Changing a nanobody's interface with RecO

The target was RecO, a DNA repair protein, from Sphingomonadales. The site was a largely helical surface bordered by loops, and the binder was a 114-residue nanobody.

Target sequence: MQLTDTALILSALPHGETGAVVRVLTADHGLRAGFVAGGRGRTLRPVLQPGNRVAVSLRGRAASQLPSMTLELLQSRALLAFDPTSAAALDWLTRLTAATLPEADAHPALFTALDGVLNAMDGPIAGWAMGIPRYELLLLTELGFGLDLTTCALTGVREGLAFVSPNSGRAVSAAAVAGTDYRDKLLPLPAFLLTGGSATTDQLGAALRLTAHFLPRLPGLPDQKMRERVLRDLASGG

Starting nanobody: QVQLVETGGGLVQPGGSLRLSCTASGFIIWLYELTWYRQAPGKQRELVAVIYGFFDIENYTDSVRGRFTISRDNTKNMVYLQMNSLKPEDTAVYYCNVRRNKSWGQGTQVTVSS

The two are predicted to dock like this:
């Protein structure tokens, strides 16, 4: 196998005396893993930091063997470490992607979205934090666990969708449950998850709790400590 | 399976207008980068316009900039391409697609002829 692509570093784990096993999300060839000789050395360690955008080359003889990977840095994201909330979000998104995405299947939408969220993190938290629940929804969708947010599960209407059933993942309109006790059993659906645009801090918190409810449907979901850090930071007024 | 359906094509005189629609089923269209393409007979498919609601991005190829407007109605899960000041060289089958590596739809024919 020979492959070249643009990619995002998701993880780099020690292997042997001086090397690393690196996992990347490629732009057009899905999640890939490879061995990087000297990956713990002075030259390559800064290149292999999660979130970095790289040019990647993979070479291998058989599908059952870990290919050799070489990389060239295209864009560093090392500056995100200066803000604890950005660092936590980066750690969460890269670990989530690496842990849940199957190898090789192409997911160019996830590459574009993840790269874009990481680019936005150079700015204020209000400009990028809503990218987290948006990315999580996209990941659920791409892996076949997407929510059905197009029509109300009870009435079939397209408008006024304000809740999600925690059991089915289907949207429910506010009108369909107005004045009922059933409304209290539903998860709030902030409008920005349907229509795009900006979100208030309360809407962002509701969105993160909504996607958190459904993320466990993904096989291999990692621990959520860094995600919980981001949610706490948003709830404490930022 | 995810499907995109193009509608709104037709026959129009030079200088006229049409509005094309792209309707998605099975996913929230604005989470994806959506591109309008067109293909004239005997020519390669070419990019026309891009919309990506995730980051509020809109962009156009130079030959249509100022004449075509891409927009979305997320309540209806739809994307539109408003085509004004149409010229004979805009005659093509128009397609919408997202970065999911899916096959192309049937498209919608736009014919600009006097």
């Amino acid at each position: 196998m020979q492959l070249t692509d643009t990619a995002l570093i998701l993880s780099a784990l020690p292997h042997g005396e001086t090397g690393a096993v690196v996992r990347v999300l490629t732009a057009d060839h899905g999640l890939r893993a490879g061995f990087v000789a000297g990956g713990r050395g002075r030259t390559l360690r800064p290149v292999l930091q999660p979130g970095n955008r790289v040019a990647v080359s993979l070479r291998g003889r058989a599908a059952s063997q870990l290919p050799s990977m070489t990389l060239e840095l295209l864009q560093s994201r090392a500056l995100l470490a200066f803000d604890p909330t950005s660092a936590a979000a980066l750690d969460w998104l890269t670990r989530l992607t690496a842990a849940t995405l199957p190898e090789a299947d192409a997911h160019p939408a996830l590459f574009t979205a993840l790269d874009g969220v990481l680019n936005a993190m150079d700015g204020p938290i209000a400009g990028w934090a809503m990218g987290i629940p948006r990315y999580e929804l996209l990941l659920l969708t791409e892996l076949g666990f997407g929510l059905d947010l197009t029509t109300c599960a009870l009435t079939g209407v397209r408008e006024g969708l304000a809740f999600v059933s925690p059991n089915s993942g289907r949207a429910v309109s506010a009108a369909a449950v107005a004045g009922t006790d059933y409304r209290d059993k539903l998860l709030p659906l902030p409008a920005f998850l349907l229509t795009g645009g900006s979100a208030t801090t309360d809407q962002l918190g509701a969105a993160l709790r909504l996607t958190a409810h459904f993320l466990p449907r993904l096989p291999g979901l990692p621990d959520q400590k860094m995600r919980e850090r981001v949610l706490r930071d948003l709830a404490s007024g930022g | 399976q995810v499907q995109l359906v193009e509608t709104g094509g037709g026959l129009v005189q030079p200088g006229g207008s049409l509005r094309l629609s792209c309707t998605a089923s099975g996913f929230i269209i604005w989470l994806y980068e959506l591109t309008w393409y067109r293909q004239a007979p005997g020519k390669q498919r070419e990019l026309v316009a891009v919309i990506y609601g995730f980051f509020d991005i809109e962009n156009y190829t130079d030959s249509v900039r100022g004449r075509f407007t891409i927009s979305r109605d997320n309540t209806k899960n739809m994307v539109y391409l408003q085509m004004n000041s149409l010229k004979p060289e805009d005659t093509a089958v128009y397609y919408c697609n997202v970065r999911r590596n899916k096959s192309w739809g049937q498209g919608t024919q736009v014919t600009v002829s006097s």

All structures and effects came from computation, and none was measured experimentally. Residues are numbered sequentially along each chain, not by an antibody scheme.

At the start, the binder's CDR1 loop lay against target residues including R134, L137, L138 and E142, while CDR2 covered the stretch from T112 to V117 and also reached R134. CDR3 formed salt bridges with target D28 and E142, and the framework touched target T195. Each candidate was compared with the parent sequence, meaning the best design up to that point.

The first candidate changed I to R at position 28, L to F at position 31 and N to S at position 101, and was predicted to bind far worse. Binder I28 had rested on target L149 and binder L31 on R134, L137 and L138, while position 101 had no stable contact. No reliable complex emerged. Charge and bulk may have suited these leucine-rich surfaces poorly, but the substitutions were not separated.

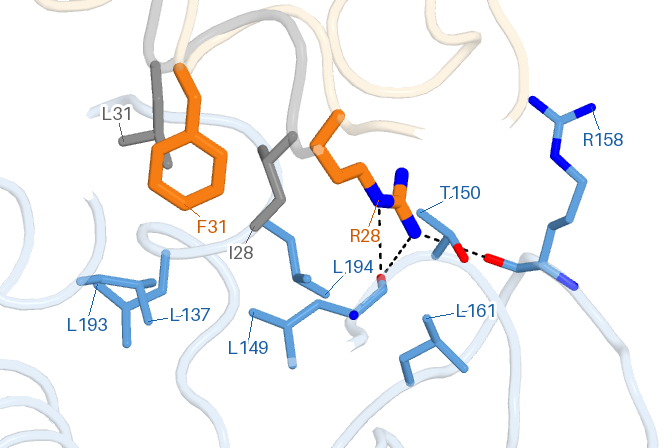
I to R at position 28 and L to F at position 31 near target L137 and L149, with old side chains gray, new ones orange and target residues blue. In every panel, a dashed line is a polar contact in that particular model; the description keeps to bonds found in a majority of the models.

Changing Y to F at position 32, in CDR1, had a strongly negative predicted effect. The tyrosine had lain against target A109, L138 and E142 and hydrogen-bonded to E142. Phenylalanine lacks only the hydroxyl, yet the binder could no longer be placed reliably, which suggested that this hydrogen bond mattered.

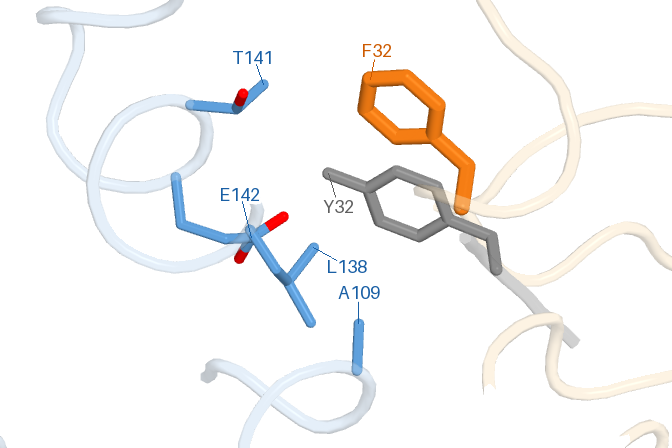
Y to F at position 32, with target A109, L138 and E142.

Y to N at position 32 also scored far below the parent sequence, with no dependable binding arrangement. Asparagine can donate a hydrogen bond, but it was probably too short to reach target E142 or cover A109 and L138.

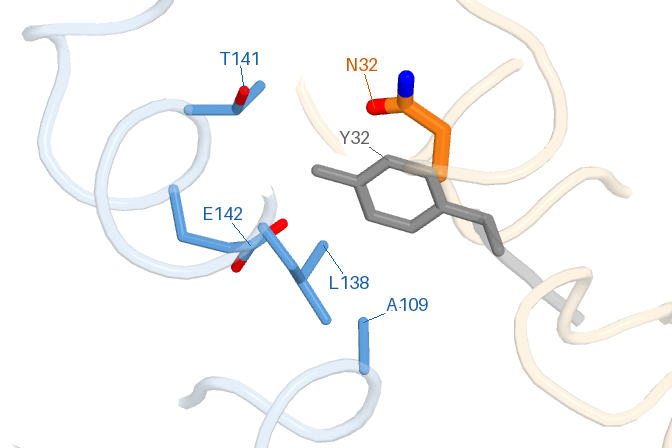
Y to N at position 32, with target A109, L138 and E142.

The next candidate combined I to F at position 29, W to S at position 30 and E to D at position 33, and was predicted to bind better. Binder W30 had spread across target R134, L193, L194 and G196. The small serine kept its hydrogen bond to the L194 backbone, added hydrogen bonds to R134 and touched T195. Binder D33 gained a hydrogen bond to target T112, while position 29 stayed out of contact. Binder G53 replaced F54 in making a backbone hydrogen bond to R134, and the salt bridge from binder R99 to target D28 was lost. The new polar contacts may explain the gain, though no substitution could be credited alone. This became the parent sequence.

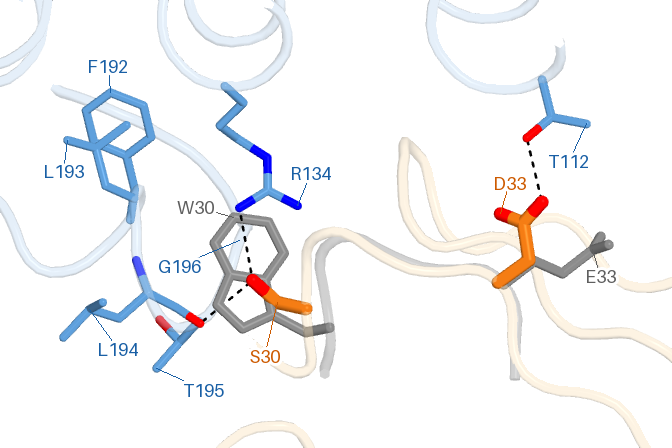
W to S at position 30 and E to D at position 33, with target T112, R134, L194 and T195.

Together, D to A at position 33, Y to F at position 52 and F to Y at position 54 were predicted to be very harmful. Binder D33 and Y52 had both met target T112, and binder F54 had nestled among A113, V117, G131, R134, Y135 and L138. The new complex was too uncertain to interpret. Losing the bond to T112 or burying a hydroxyl at position 54 could each have contributed.

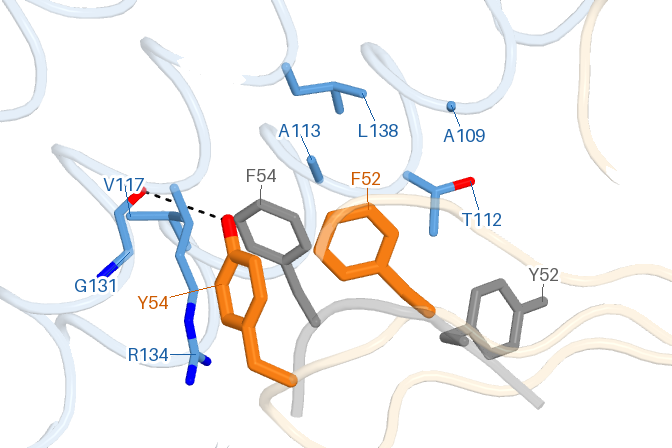
Y to F at position 52 and F to Y at position 54, with target T112, A113, V117 and R134.

F to Y at position 27 with I to Y at position 28 was predicted to weaken binding greatly. Position 27 only grazed target T150 in either form. Binder Y28 gained hydrogen bonds to the backbone of target L149 and T150 but gave up the isoleucine's contact with L137, and binder S30 lost a hydrogen bond to R134. Extra hydrogen bonds evidently did not guarantee a better design.

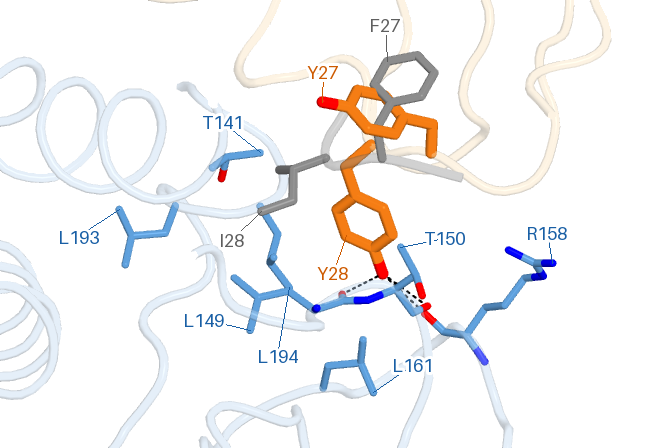
F to Y at position 27 and I to Y at position 28, with target L149, T150 and L194.

The candidate with L to Y at position 31 scored below the parent sequence. Tyrosine kept the contacts with target R134, L137 and L138 and added a hydrogen bond to the L193 backbone. Despite further gains in CDR3 and the framework, binder S30 and G53 lost their backbone hydrogen bonds to R134, so the larger ring may have displaced its neighbors.

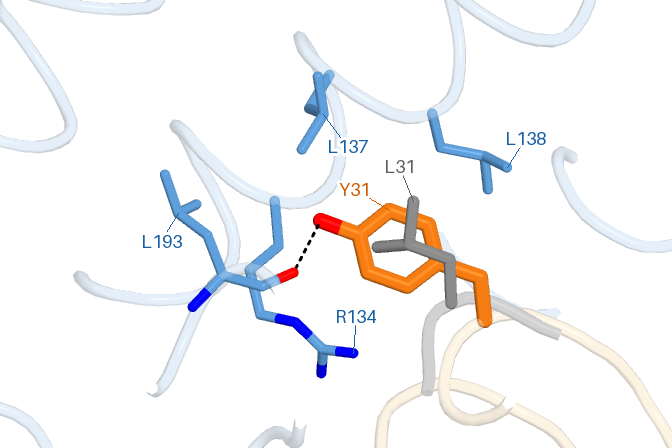
L to Y at position 31, with target R134, L137, L138 and L193.

Combining F to Q at position 27, F to L at position 55 and R to W at position 99 had a large negative predicted effect. Binder F27 had brushed target T150, binder F55 had covered G116, V117 and A120, and binder R99 had touched P108. Small helix residues such as glycine and alanine offer room for a flat ring, which leucine might fill poorly, but without a credible complex the cause stayed open.

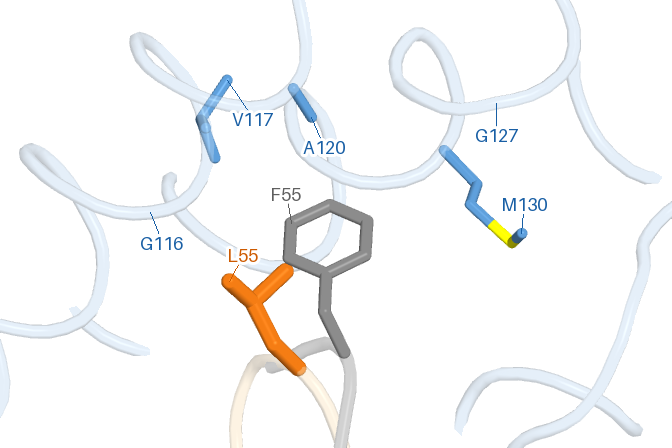
F to L at position 55, with target G116, V117 and A120.

With Y to K at position 32, the nanobody was predicted to bind much worse. Lysine could in principle have paired with target E142, but the binder adopted a different orientation in which it had no lasting contact. Alongside the phenylalanine and asparagine results, this suggested a need for both the ring and the hydroxyl.

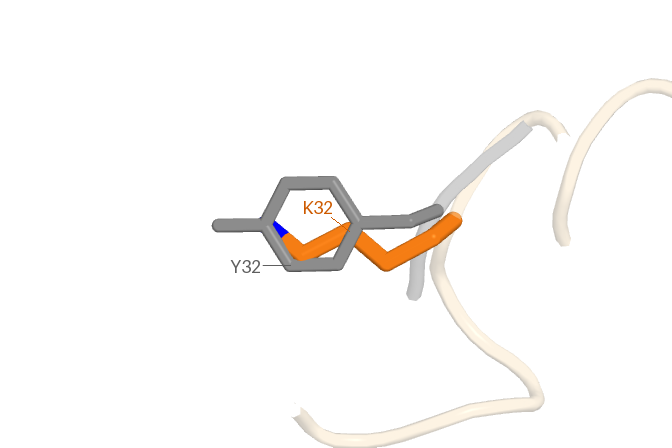
Y to K at position 32, with the old binder laid onto the new pose and no target residue close enough to draw.

Another candidate carried L to Y at position 31, F to L at position 54 and F to H at position 55, and scored far below the parent sequence. Its placement was unreliable. The tyrosine had already been unfavorable alone, and the smaller or more polar CDR2 residues may have covered the target surface around V117 less well.

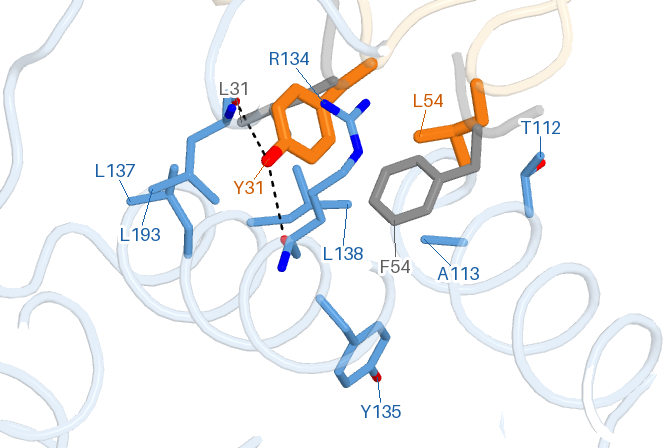
L to Y at position 31 and F to L at position 54, with target A113, R134, L137 and L138.

L to M at position 34 was predicted to be helpful. Neither residue made a stable target contact, and binder I28 lost touch with target L137 and L194, as did binder Y52 with T112. The contacts did not explain the gain, although this position usually faces the nanobody's core and might have influenced CDR1's shape. The substitution was carried forward.

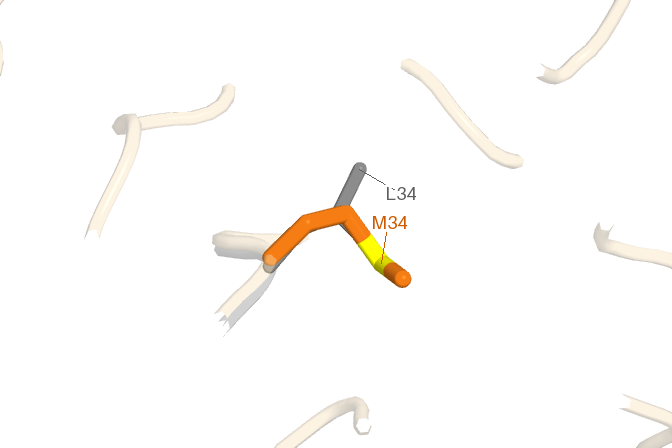
L to M at position 34, with no target residue close enough to draw.

I to L at position 28 together with Y to E at position 52 was predicted to strengthen binding. Binder L28 reached target L137 as well as L149, and binder E52 restored contact with T112. Leucine branches farther from the backbone than isoleucine and may have fitted the hydrophobic patch better, though the two effects were not isolated. Both entered the parent sequence.

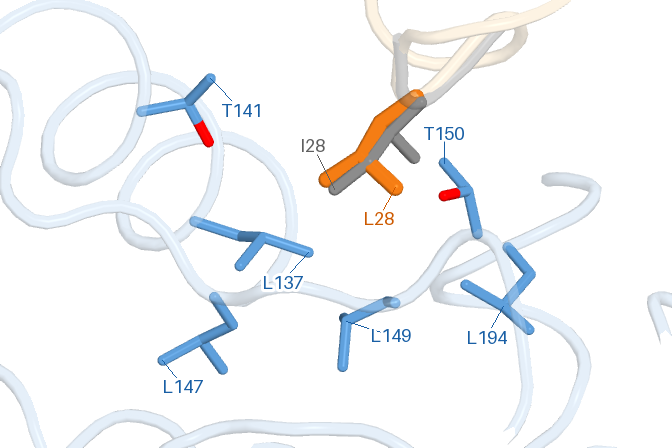
I to L at position 28, with target L137, L147 and L149.

The candidate with G to N at position 26, E to Q at position 52 and F to D at position 54 was predicted to bind far worse, and gave no trustworthy complex. Binder G26 had only skimmed target T150, and binder E52 had touched T112. The likeliest culprit was a short, charged aspartate replacing the ring between target A113, V117 and L138.

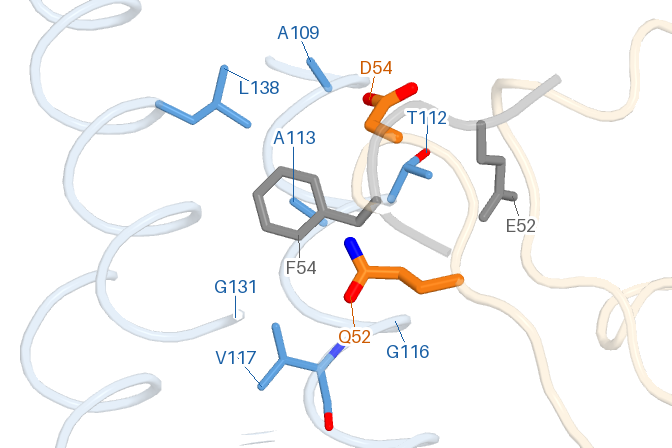
E to Q at position 52 and F to D at position 54, with target T112, A113, V117 and L138.

G to A at position 53, in CDR2, was predicted to be harmless, scoring about level with the parent sequence. The glycine's backbone hydrogen bond to target R134 gave way to a faint contact, and binder S30 also lost a bond to R134, while binder Y32 gained contact with T141. A methyl group seemed tolerable, but glycine was retained.

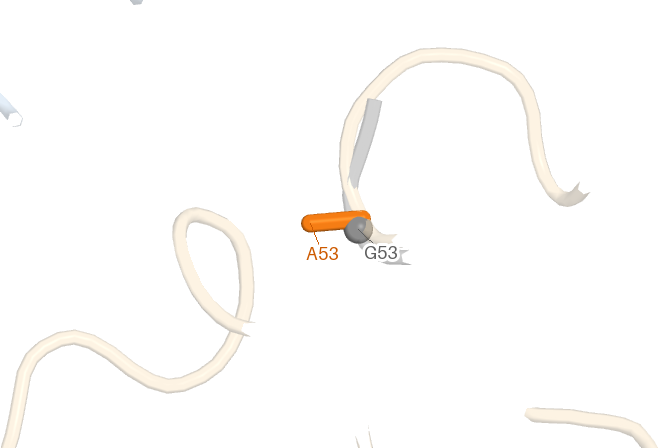
G to A at position 53, with no target residue close enough to draw.

For G to W at position 53, the predicted effect was strongly negative. Tryptophan pressed against target A113 and R134, while binder F54 lost both of these and Y135. The bulky ring apparently crowded out its neighbor, as alanine had not.

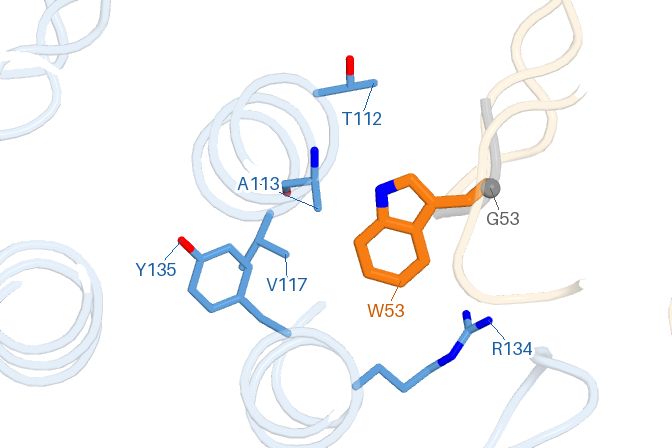
G to W at position 53, with target A113, R134 and Y135.

F to W at position 27 with L to I at position 28 scored far below the parent sequence. Position 27 still only brushed target T150, but position 28 left L137 and L149 and merely grazed T141. CDR3 lost contacts with target D28, A106 and P108, despite some gains in CDR2. Since earlier parents had tolerated isoleucine, the tryptophan may have shifted the loop.

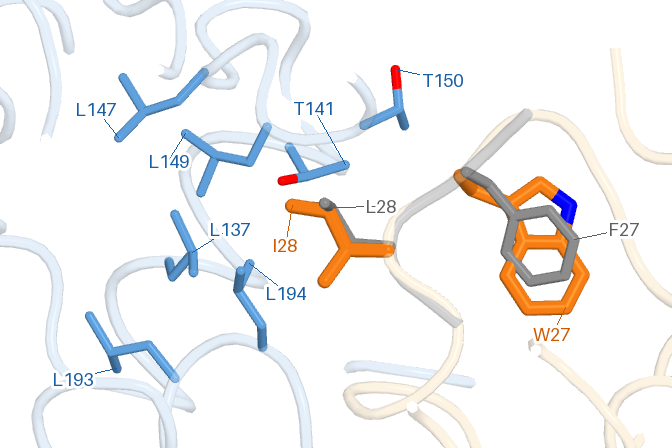
F to W at position 27 and L to I at position 28, with target L137, T141 and L149.

L to M at position 31 with D to E at position 33 was predicted to weaken binding. Methionine kept the contacts with target R134, L137 and L138, whereas the longer glutamate lost the hydrogen bond to T112 and scarcely touched it. That loss was a plausible cause, although methionine's share was unknown.

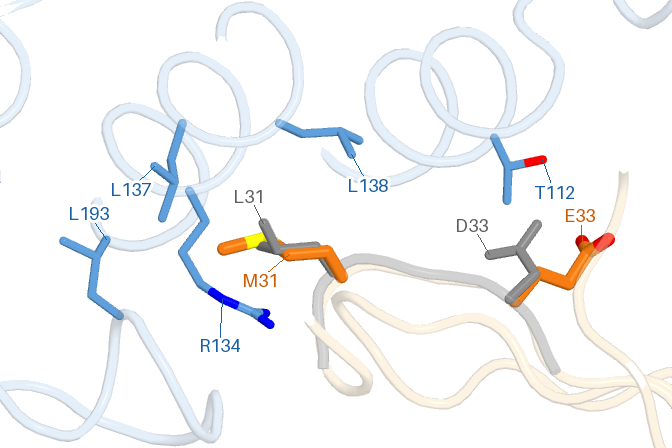
L to M at position 31 and D to E at position 33, with target T112, R134, L137 and L138.

The best design differed from the start by L28, F29, S30, D33, M34 and E52. It was predicted to bind far better than the starting nanobody, with a confidently modelled interface.

Final sequence: QVQLVETGGGLVQPGGSLRLSCTASGFLFSLYDMTWYRQAPGKQRELVAVIEGFFDIENYTDSVRGRFTISRDNTKNMVYLQMNSLKPEDTAVYYCNVRRNKSWGQGTQVTVSS

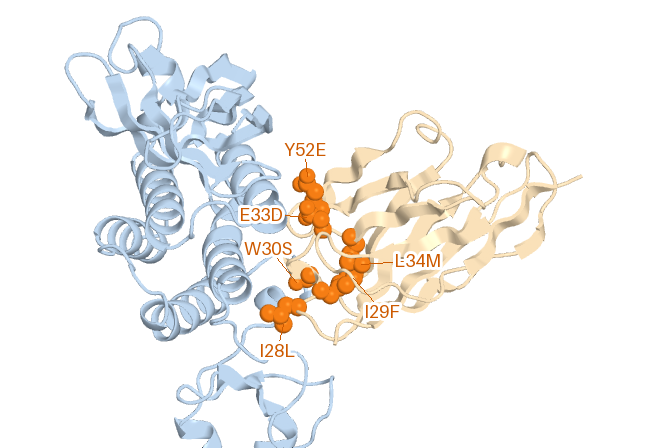
The whole final complex, with the target pale blue, the binder pale orange and side chains that differ from the start as orange spheres.

On this target, the predictions favored a hydrophobic center with well-placed polar contacts around it. The clearest preference was tyrosine at binder position 32, lying on target L138 and bonding to E142. Leucines at binder positions 28 and 31 covered target L137, L138 and L149, and phenylalanines at 54 and 55 covered the helical surface around V117, though those rings were only ever replaced alongside other changes. The favored design had short polar residues at binder positions 30 and 33, bonding to target R134, the L194 backbone and T112, plus glutamate at 52 against T112 and methionine at 34 away from the interface. Binder R99 and R100 held the edge at target D28, A106 and P108. The predictions argued against replacing binder Y32, placing tyrosine at 31 or putting a bulky residue at 53, where glycine or alanine fitted. Less certainly, they also disfavored larger rings at 27 and 28 and polar or charged residues at 54.